# Designing a minibinder for RNA exonuclease 4

The target is RNA exonuclease 4 from Apocrita, possibly a single domain of it.

Target sequence: MLSKMLSPEMARSSADTAKRTEKNEILESKENKGESEKGKHDTKKNKSSSRTANPNWQTYKDIVNTSTTQKSPSKRQSTNSDSSYRGKRSAKRKNTSQSIKSMASNVEAKMNLNDMTLTKHVAMDCEMVGIGDGTESMLARVSIVNRHGACIYDKYVKPRETVQDYRTPVSGIRPHHLQNGEDFHVVQKEVADILQGKILVGHALKNDLAVLFLSHPKRHLRDTSRYNLFRSVSKGNTPSLKKLAGELLGIDIQGGEHNSVEDARTAMQLYVLYKDHWESDIYRR

Starting binder sequence: MSEESKKLVAEAVRIYNRLRKRGHSALEALEIAAFFLSLKGLSLEEFKEIFREFIEEIEREAQ

All structures and binding effects described here are predicted by computation; none comes from a laboratory measurement.

## Just beyond the binder's second helix

If the binder carries glutamine in place of Lys40, does its binding get stronger? No, it is predicted to weaken greatly. Lys40 sits in a loop with no lasting contact to the target, yet with glutamine there the binder cannot be placed reliably. The contacts do not explain this. The starting design remains the template, the best design so far, on which each round builds.

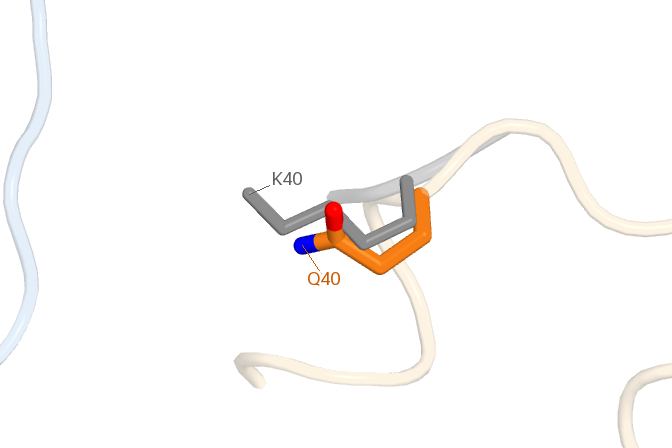
Glutamine in place of Lys40, laid onto the template's pose, with the old side chain gray and the new one orange; target residues, blue in close-ups, are too distant to appear. These views use one predicted model apiece and draw its polar contacts as dashes; the discussion ignores those that don't recur across predictions.

If we swap in leucine in place of Phe47, does the binder hold onto the target any differently? Not really; the predicted hold is about the same. In the third helix, Phe47 only grazes the target's Glu108, whereas leucine rests against its Met111. Other contacts come and go: binder Leu44 also reaches Met111, while binder Glu31 leaves target Val107. Gains and losses may cancel, and the template keeps phenylalanine.

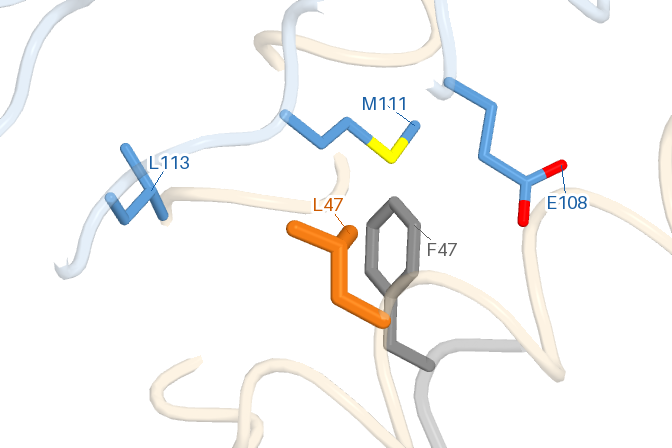
Leucine in place of Phe47, with target Glu108, Met111 and Leu113.

## The second helix around target Arg265

How does aspartate in place of Phe35 alter the binder's engagement with the target? It weakens the predicted engagement severely. From the second helix, the Phe35 ring nestles among target Ile251, Arg265, Thr266 and Gln269. With aspartate, no dependable binding arrangement emerges. A short, polar side chain probably cannot fill that space, and burying it means stripping away the water it favors. The change is dropped.

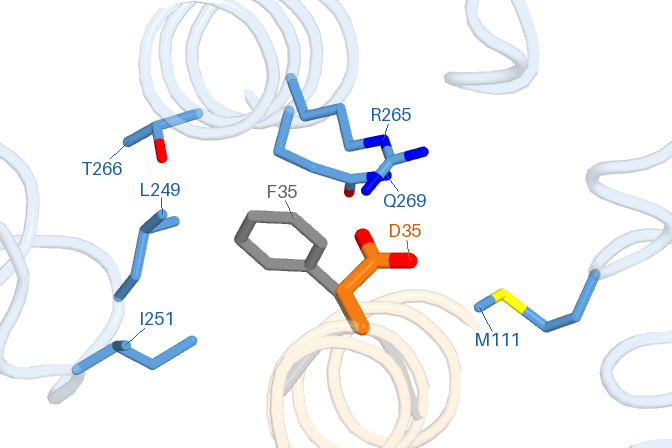
Aspartate in place of Phe35, laid onto the template's pose, with target Ile251, Arg265, Thr266 and Gln269.

Can you tell whether tyrosine in place of Leu39 makes this a weaker binder? Yes, a far weaker one in the prediction. Leu39, a turn along from Phe35, lies against target Glu262. Tyrosine instead hydrogen-bonds to the backbone of target His148 and Ala150 and touches Gly149, Ala150 and Arg265. The binder shifts, and its Phe35 loses target Ile251 and Thr266. The new hydrogen bonds seem a poor trade for unseating that ring, so leucine stays.

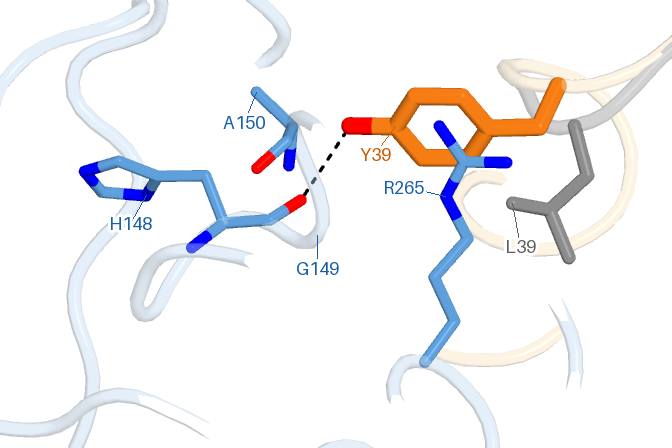
Tyrosine in place of Leu39, with the template laid onto the new pose beside target His148, Gly149, Ala150 and Arg265.

How does asparagine in place of Phe35 stack up against the template? Far behind it on predicted binding. The ring's contacts around target Ile251 and Arg265 give way to a complex too uncertain to describe. Asparagine is about the size of aspartate but neutral, so negative charge alone cannot account for both results. The likelier cause is the loss of a large hydrophobic side chain. Phe35 is retained.

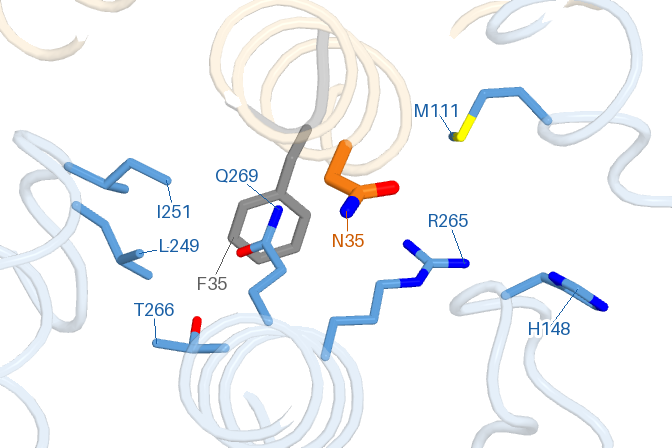
Asparagine in place of Phe35, among target residues including Ile251, Arg265, Thr266 and Gln269.

## The flanking first and third helices

If the binder carries glutamine in place of Ile15, does it bind more strongly? No, computed binding falls steeply. Ile15, in the first helix, only brushes target Leu249, Gly250 and Ile251, but the glutamine variant finds no convincing position on the target. A polar amide may suit this nonpolar patch badly, or isoleucine's shape may support the binder's own fold. The template is unchanged.

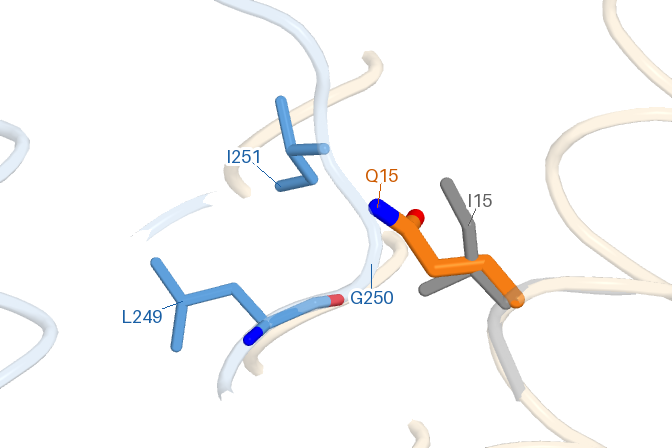
Glutamine in place of Ile15, laid onto the template's pose, with target Leu249, Gly250 and Ile251.

If we put glutamate in place of Leu44, does the binder hold on any differently? Yes, it is predicted to hold on better. Neither residue keeps a contact with the target from this spot in the third helix, and elsewhere binder Arg18 stops leaning on target Gly250, so the contacts offer no clear reason. Perhaps glutamate is more comfortable facing water, or steadies the start of the helix. Glu44 becomes part of the template.

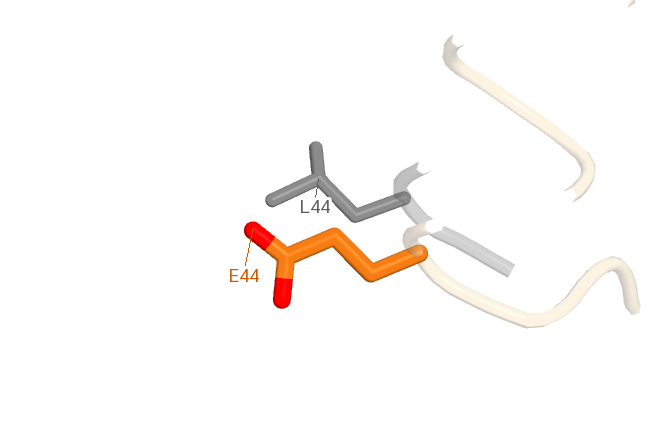
Glutamate in place of Leu44, with no target residue near enough to draw.

What does glutamine in place of Glu59 do to engagement with the target? It weakens the modelled engagement. Both side chains, late in the third helix, lie against target Ile100 and Lys101, although the binder's position shifts. Glutamine keeps roughly the shape but removes the charge, which suggests that attraction to the positive Lys101 helps, even with no salt bridge seen. Glu59 stays.

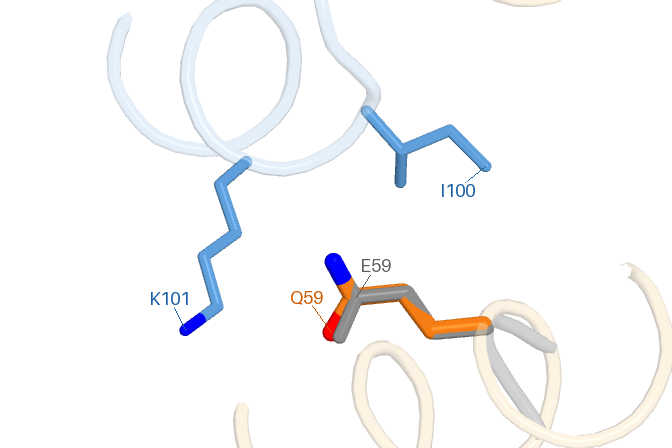
Glutamine in place of Glu59, with the template laid onto the new pose beside target Ile100 and Lys101.

Would you say that isoleucine in place of Leu19 makes a weaker binder? Not weaker, just about equivalent in the prediction. Leu19, in the first helix, skims target Leu248, Leu249 and Leu273. Isoleucine settles more closely against Leu249 and Leu273, but binder Arg22 loses its hydrogen bond to the backbone of target Leu248. Either hydrophobic side chain appears to suit this leucine-rich surface, and the template keeps Leu19.

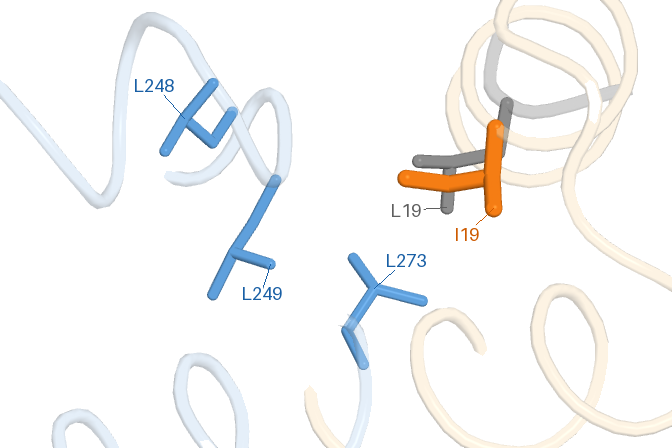
Isoleucine in place of Leu19, with target Leu248, Leu249 and Leu273.

Where does aspartate in place of Glu11 stand against the template? Far behind on computed binding. Glu11, in the first helix, just reaches target Gly250; aspartate, one carbon shorter, makes no consistent contact. The binder moves, its Phe35 loses target Ile251 and Thr266, and its Leu39 trades target Glu262 for Arg265. Since the charge is preserved, reach or aspartate's poorer fit in helices may be responsible. Glu11 remains.

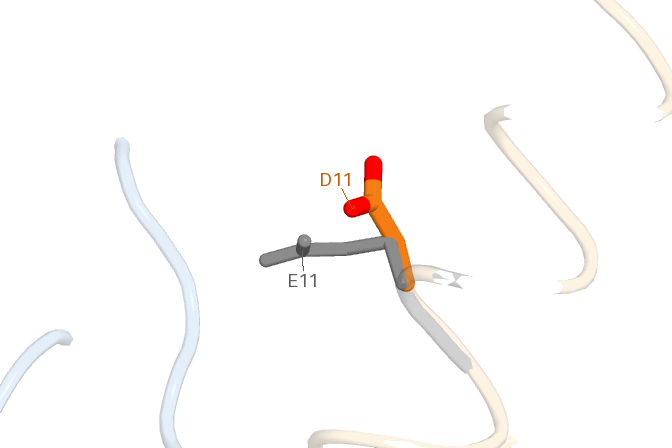
Aspartate in place of Glu11, with the template laid onto the new pose and no target residue close enough to show.

## Along the target helix from Ile100 to Met111

If the binder carries tyrosine in place of Phe51, does binding get stronger? No, it is expected to weaken instead. Phe51, in the third helix, covers target Ala104 and Glu108. Tyrosine keeps those contacts and adds a hydrogen bond to the Ala104 backbone, while the binder shifts. Accommodating a hydroxyl here may cost more than the bond returns, so phenylalanine is kept.

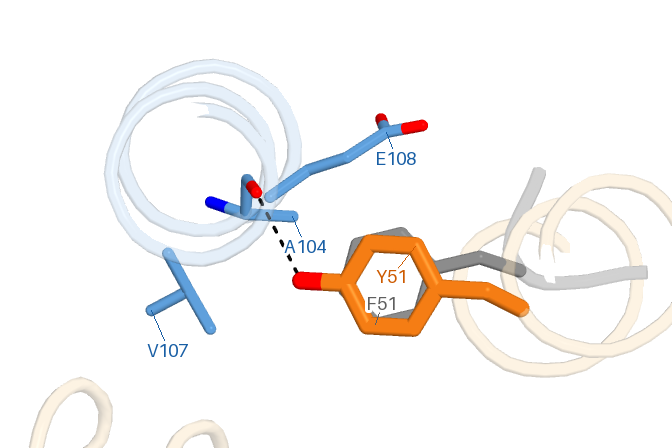
Tyrosine in place of Phe51, with target Ala104, Val107 and Glu108.

If we swap in phenylalanine in place of Leu30, is the hold any different? Yes, the predicted hold is much poorer. Leu30, in the second helix, meets target Met103. The larger ring spreads across target Ile100, Met103, Ala104 and Val107, but the binder is displaced and its Ile58 loses Ile100. The extra bulk probably acts as a wedge, touching more while fitting less well. Leu30 stays.

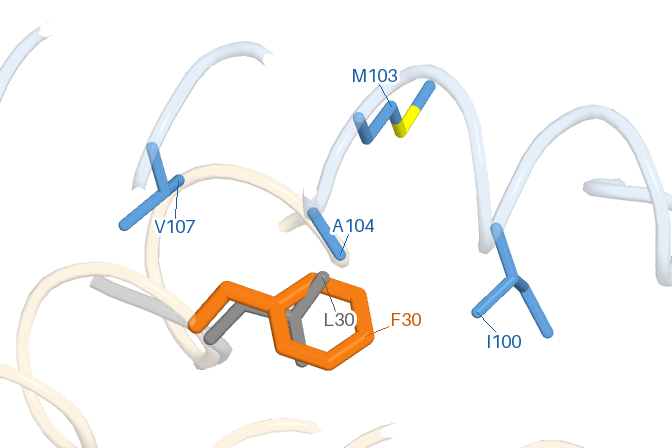
Phenylalanine in place of Leu30, with target Ile100, Met103, Ala104 and Val107.

## Either end of the second helix

How does threonine in place of Ser38 affect engagement? It weakens it in the model. Ser38, late in the second helix, hydrogen-bonds to target Arg265. Threonine instead sits against target Met111, in a shifted pose. Although it also has a hydroxyl, its added methyl group may prevent the geometry that the hydrogen bond needs. The template retains serine.

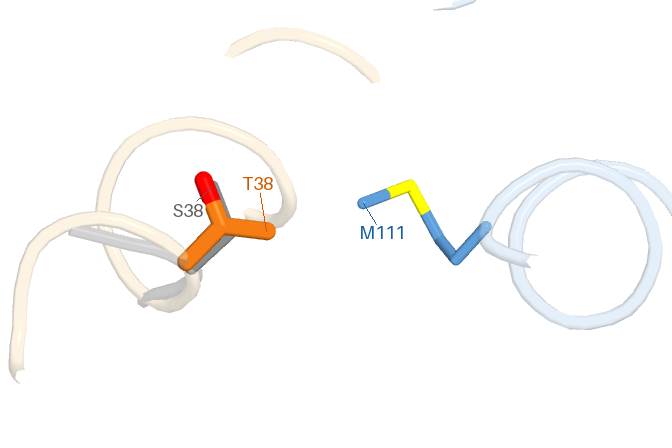
Threonine in place of Ser38, with the template laid onto the new pose beside target Met111.

Do you suppose valine in place of His24 gives a weaker binder? Yes, it is predicted to be far weaker. From the loop before the second helix, His24 leans on target Leu273 and Tyr274. Valine has no regular partner on the target, and the binder shifts, bringing its Phe51 against target Val107. A short, branched side chain presumably lacks the reach and flat face of the histidine ring. His24 is kept.

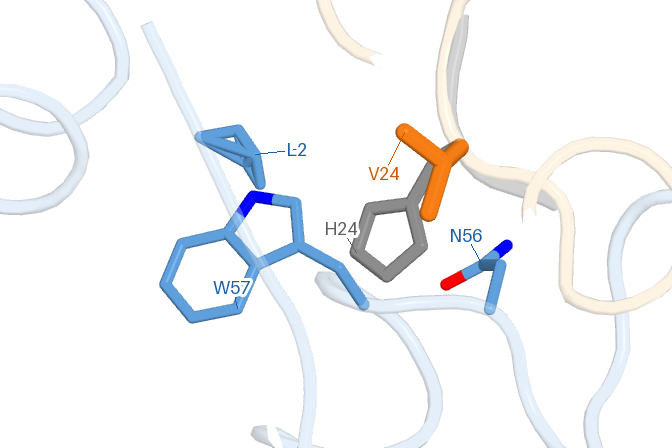
Valine in place of His24, with the template laid onto the new pose and target Leu2, Asn56 and Trp57 drawn.

## Around target Leu249, Gly250 and Ile251

How does leucine in place of Ile15 compare with the template? It falls far behind in predicted binding. Where isoleucine lightly touches target Leu249, Gly250 and Ile251, leucine presses on Gly250 and Ile251. The binder moves: its His24 leaves target Leu273 and Tyr274, and its Arg22 loses the hydrogen bond to the target's Leu248 backbone. With glutamine also faring badly, this position seems to need isoleucine's particular shape, and Ile15 remains.

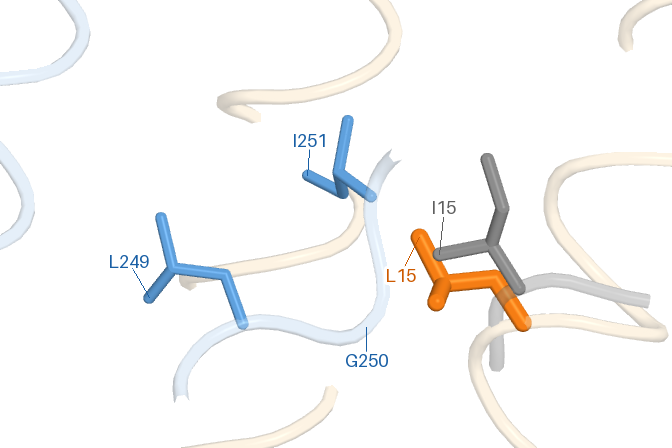
Leucine in place of Ile15, with target Leu249, Gly250 and Ile251.

If the binder carries phenylalanine in place of Arg18, does its binding get stronger? Yes, it is predicted to. Arg18, in the first helix, hydrogen-bonds to the backbone of target Gly246 and Glu247, whereas phenylalanine lies over target Leu249 and Gly250. As the pose shifts, binder Arg14 bonds to the Gly250 backbone, and binder Ile15 and Leu19 close onto target Ile251 and Leu249, respectively. Binder Arg22 gives up its bonds to the backbone of target Glu247 and Leu248. Glycine leaves room for a flat ring, and the closer nonpolar fit plausibly outweighs the lost bonds. Phe18 joins the template.

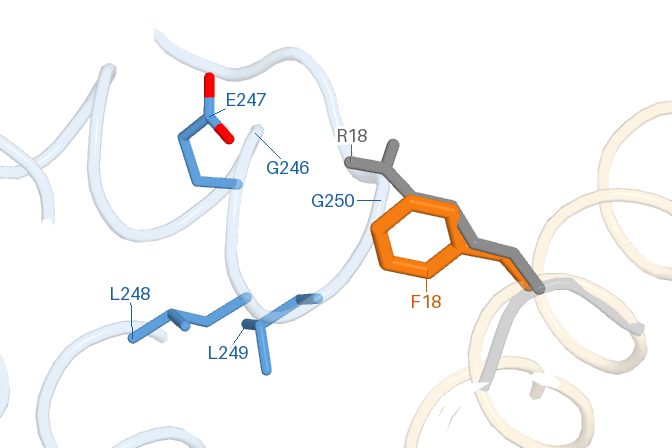
Phenylalanine in place of Arg18, with the earlier binder laid onto the new pose beside target Gly246 through Gly250.

If we put leucine in place of Phe36, does the binder hold on differently? Yes, its modelled hold drops sharply. Both residues contact target Ile251 from the second helix, but the pose changes. Binder Leu19 leaves target Leu249, and binder Ser38 loses its hydrogen bond to target Arg265. A new salt bridge from binder Glu31 to target Lys110 apparently cannot compensate. The larger ring may brace the surrounding interface, and Phe36 stays.

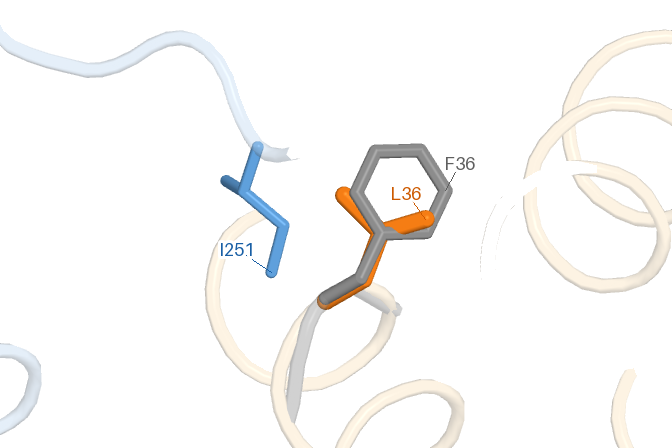
Leucine in place of Phe36, with target Ile251.

## The interface as a whole

The best design carries glutamate in place of Leu44 and phenylalanine in place of Arg18, and its predicted binding is far better than that of the starting design.

Final binder sequence: MSEESKKLVAEAVRIYNFLRKRGHSALEALEIAAFFLSLKGLSEEEFKEIFREFIEEIEREAQ

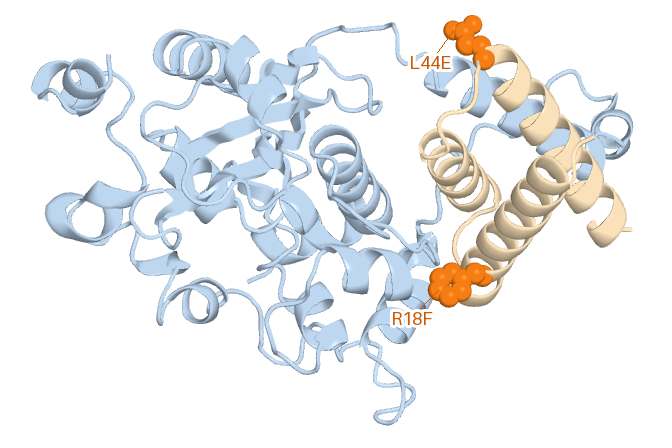
The whole final complex, with the target pale blue, the binder pale orange, and the changed side chains Phe18 and Glu44 as orange spheres.

What, then, does this target want from a binder? The predictions favor a closely fitted nonpolar surface around its Leu249, Gly250 and Ile251. The binder supplies this with aromatic rings at Phe18, Phe35 and Phe36, isoleucine at position 15, and leucine or isoleucine at position 19. Along the target helix that includes Ile100 and Met111, they favor the moderate size of binder Leu30, the plain ring of Phe51 and the negative charge of Glu59.

Around these patches, the preferred binder sets the His24 ring against target Leu273 and Tyr274, the small Ser38 hydroxyl toward target Arg265, and Leu39 against target Glu262. Its Glu11, Lys40 and Glu44 are also favored over the alternatives tried, despite little or no direct contact.

The predictions argue against small polar residues at binder position 35, against the bulkier replacements tried at positions 30, 38, 39 and 51, and against assuming that a similar side chain is a safe substitute. A new hydrogen bond or salt bridge is best judged by what happens to the rest of the interface when it forms.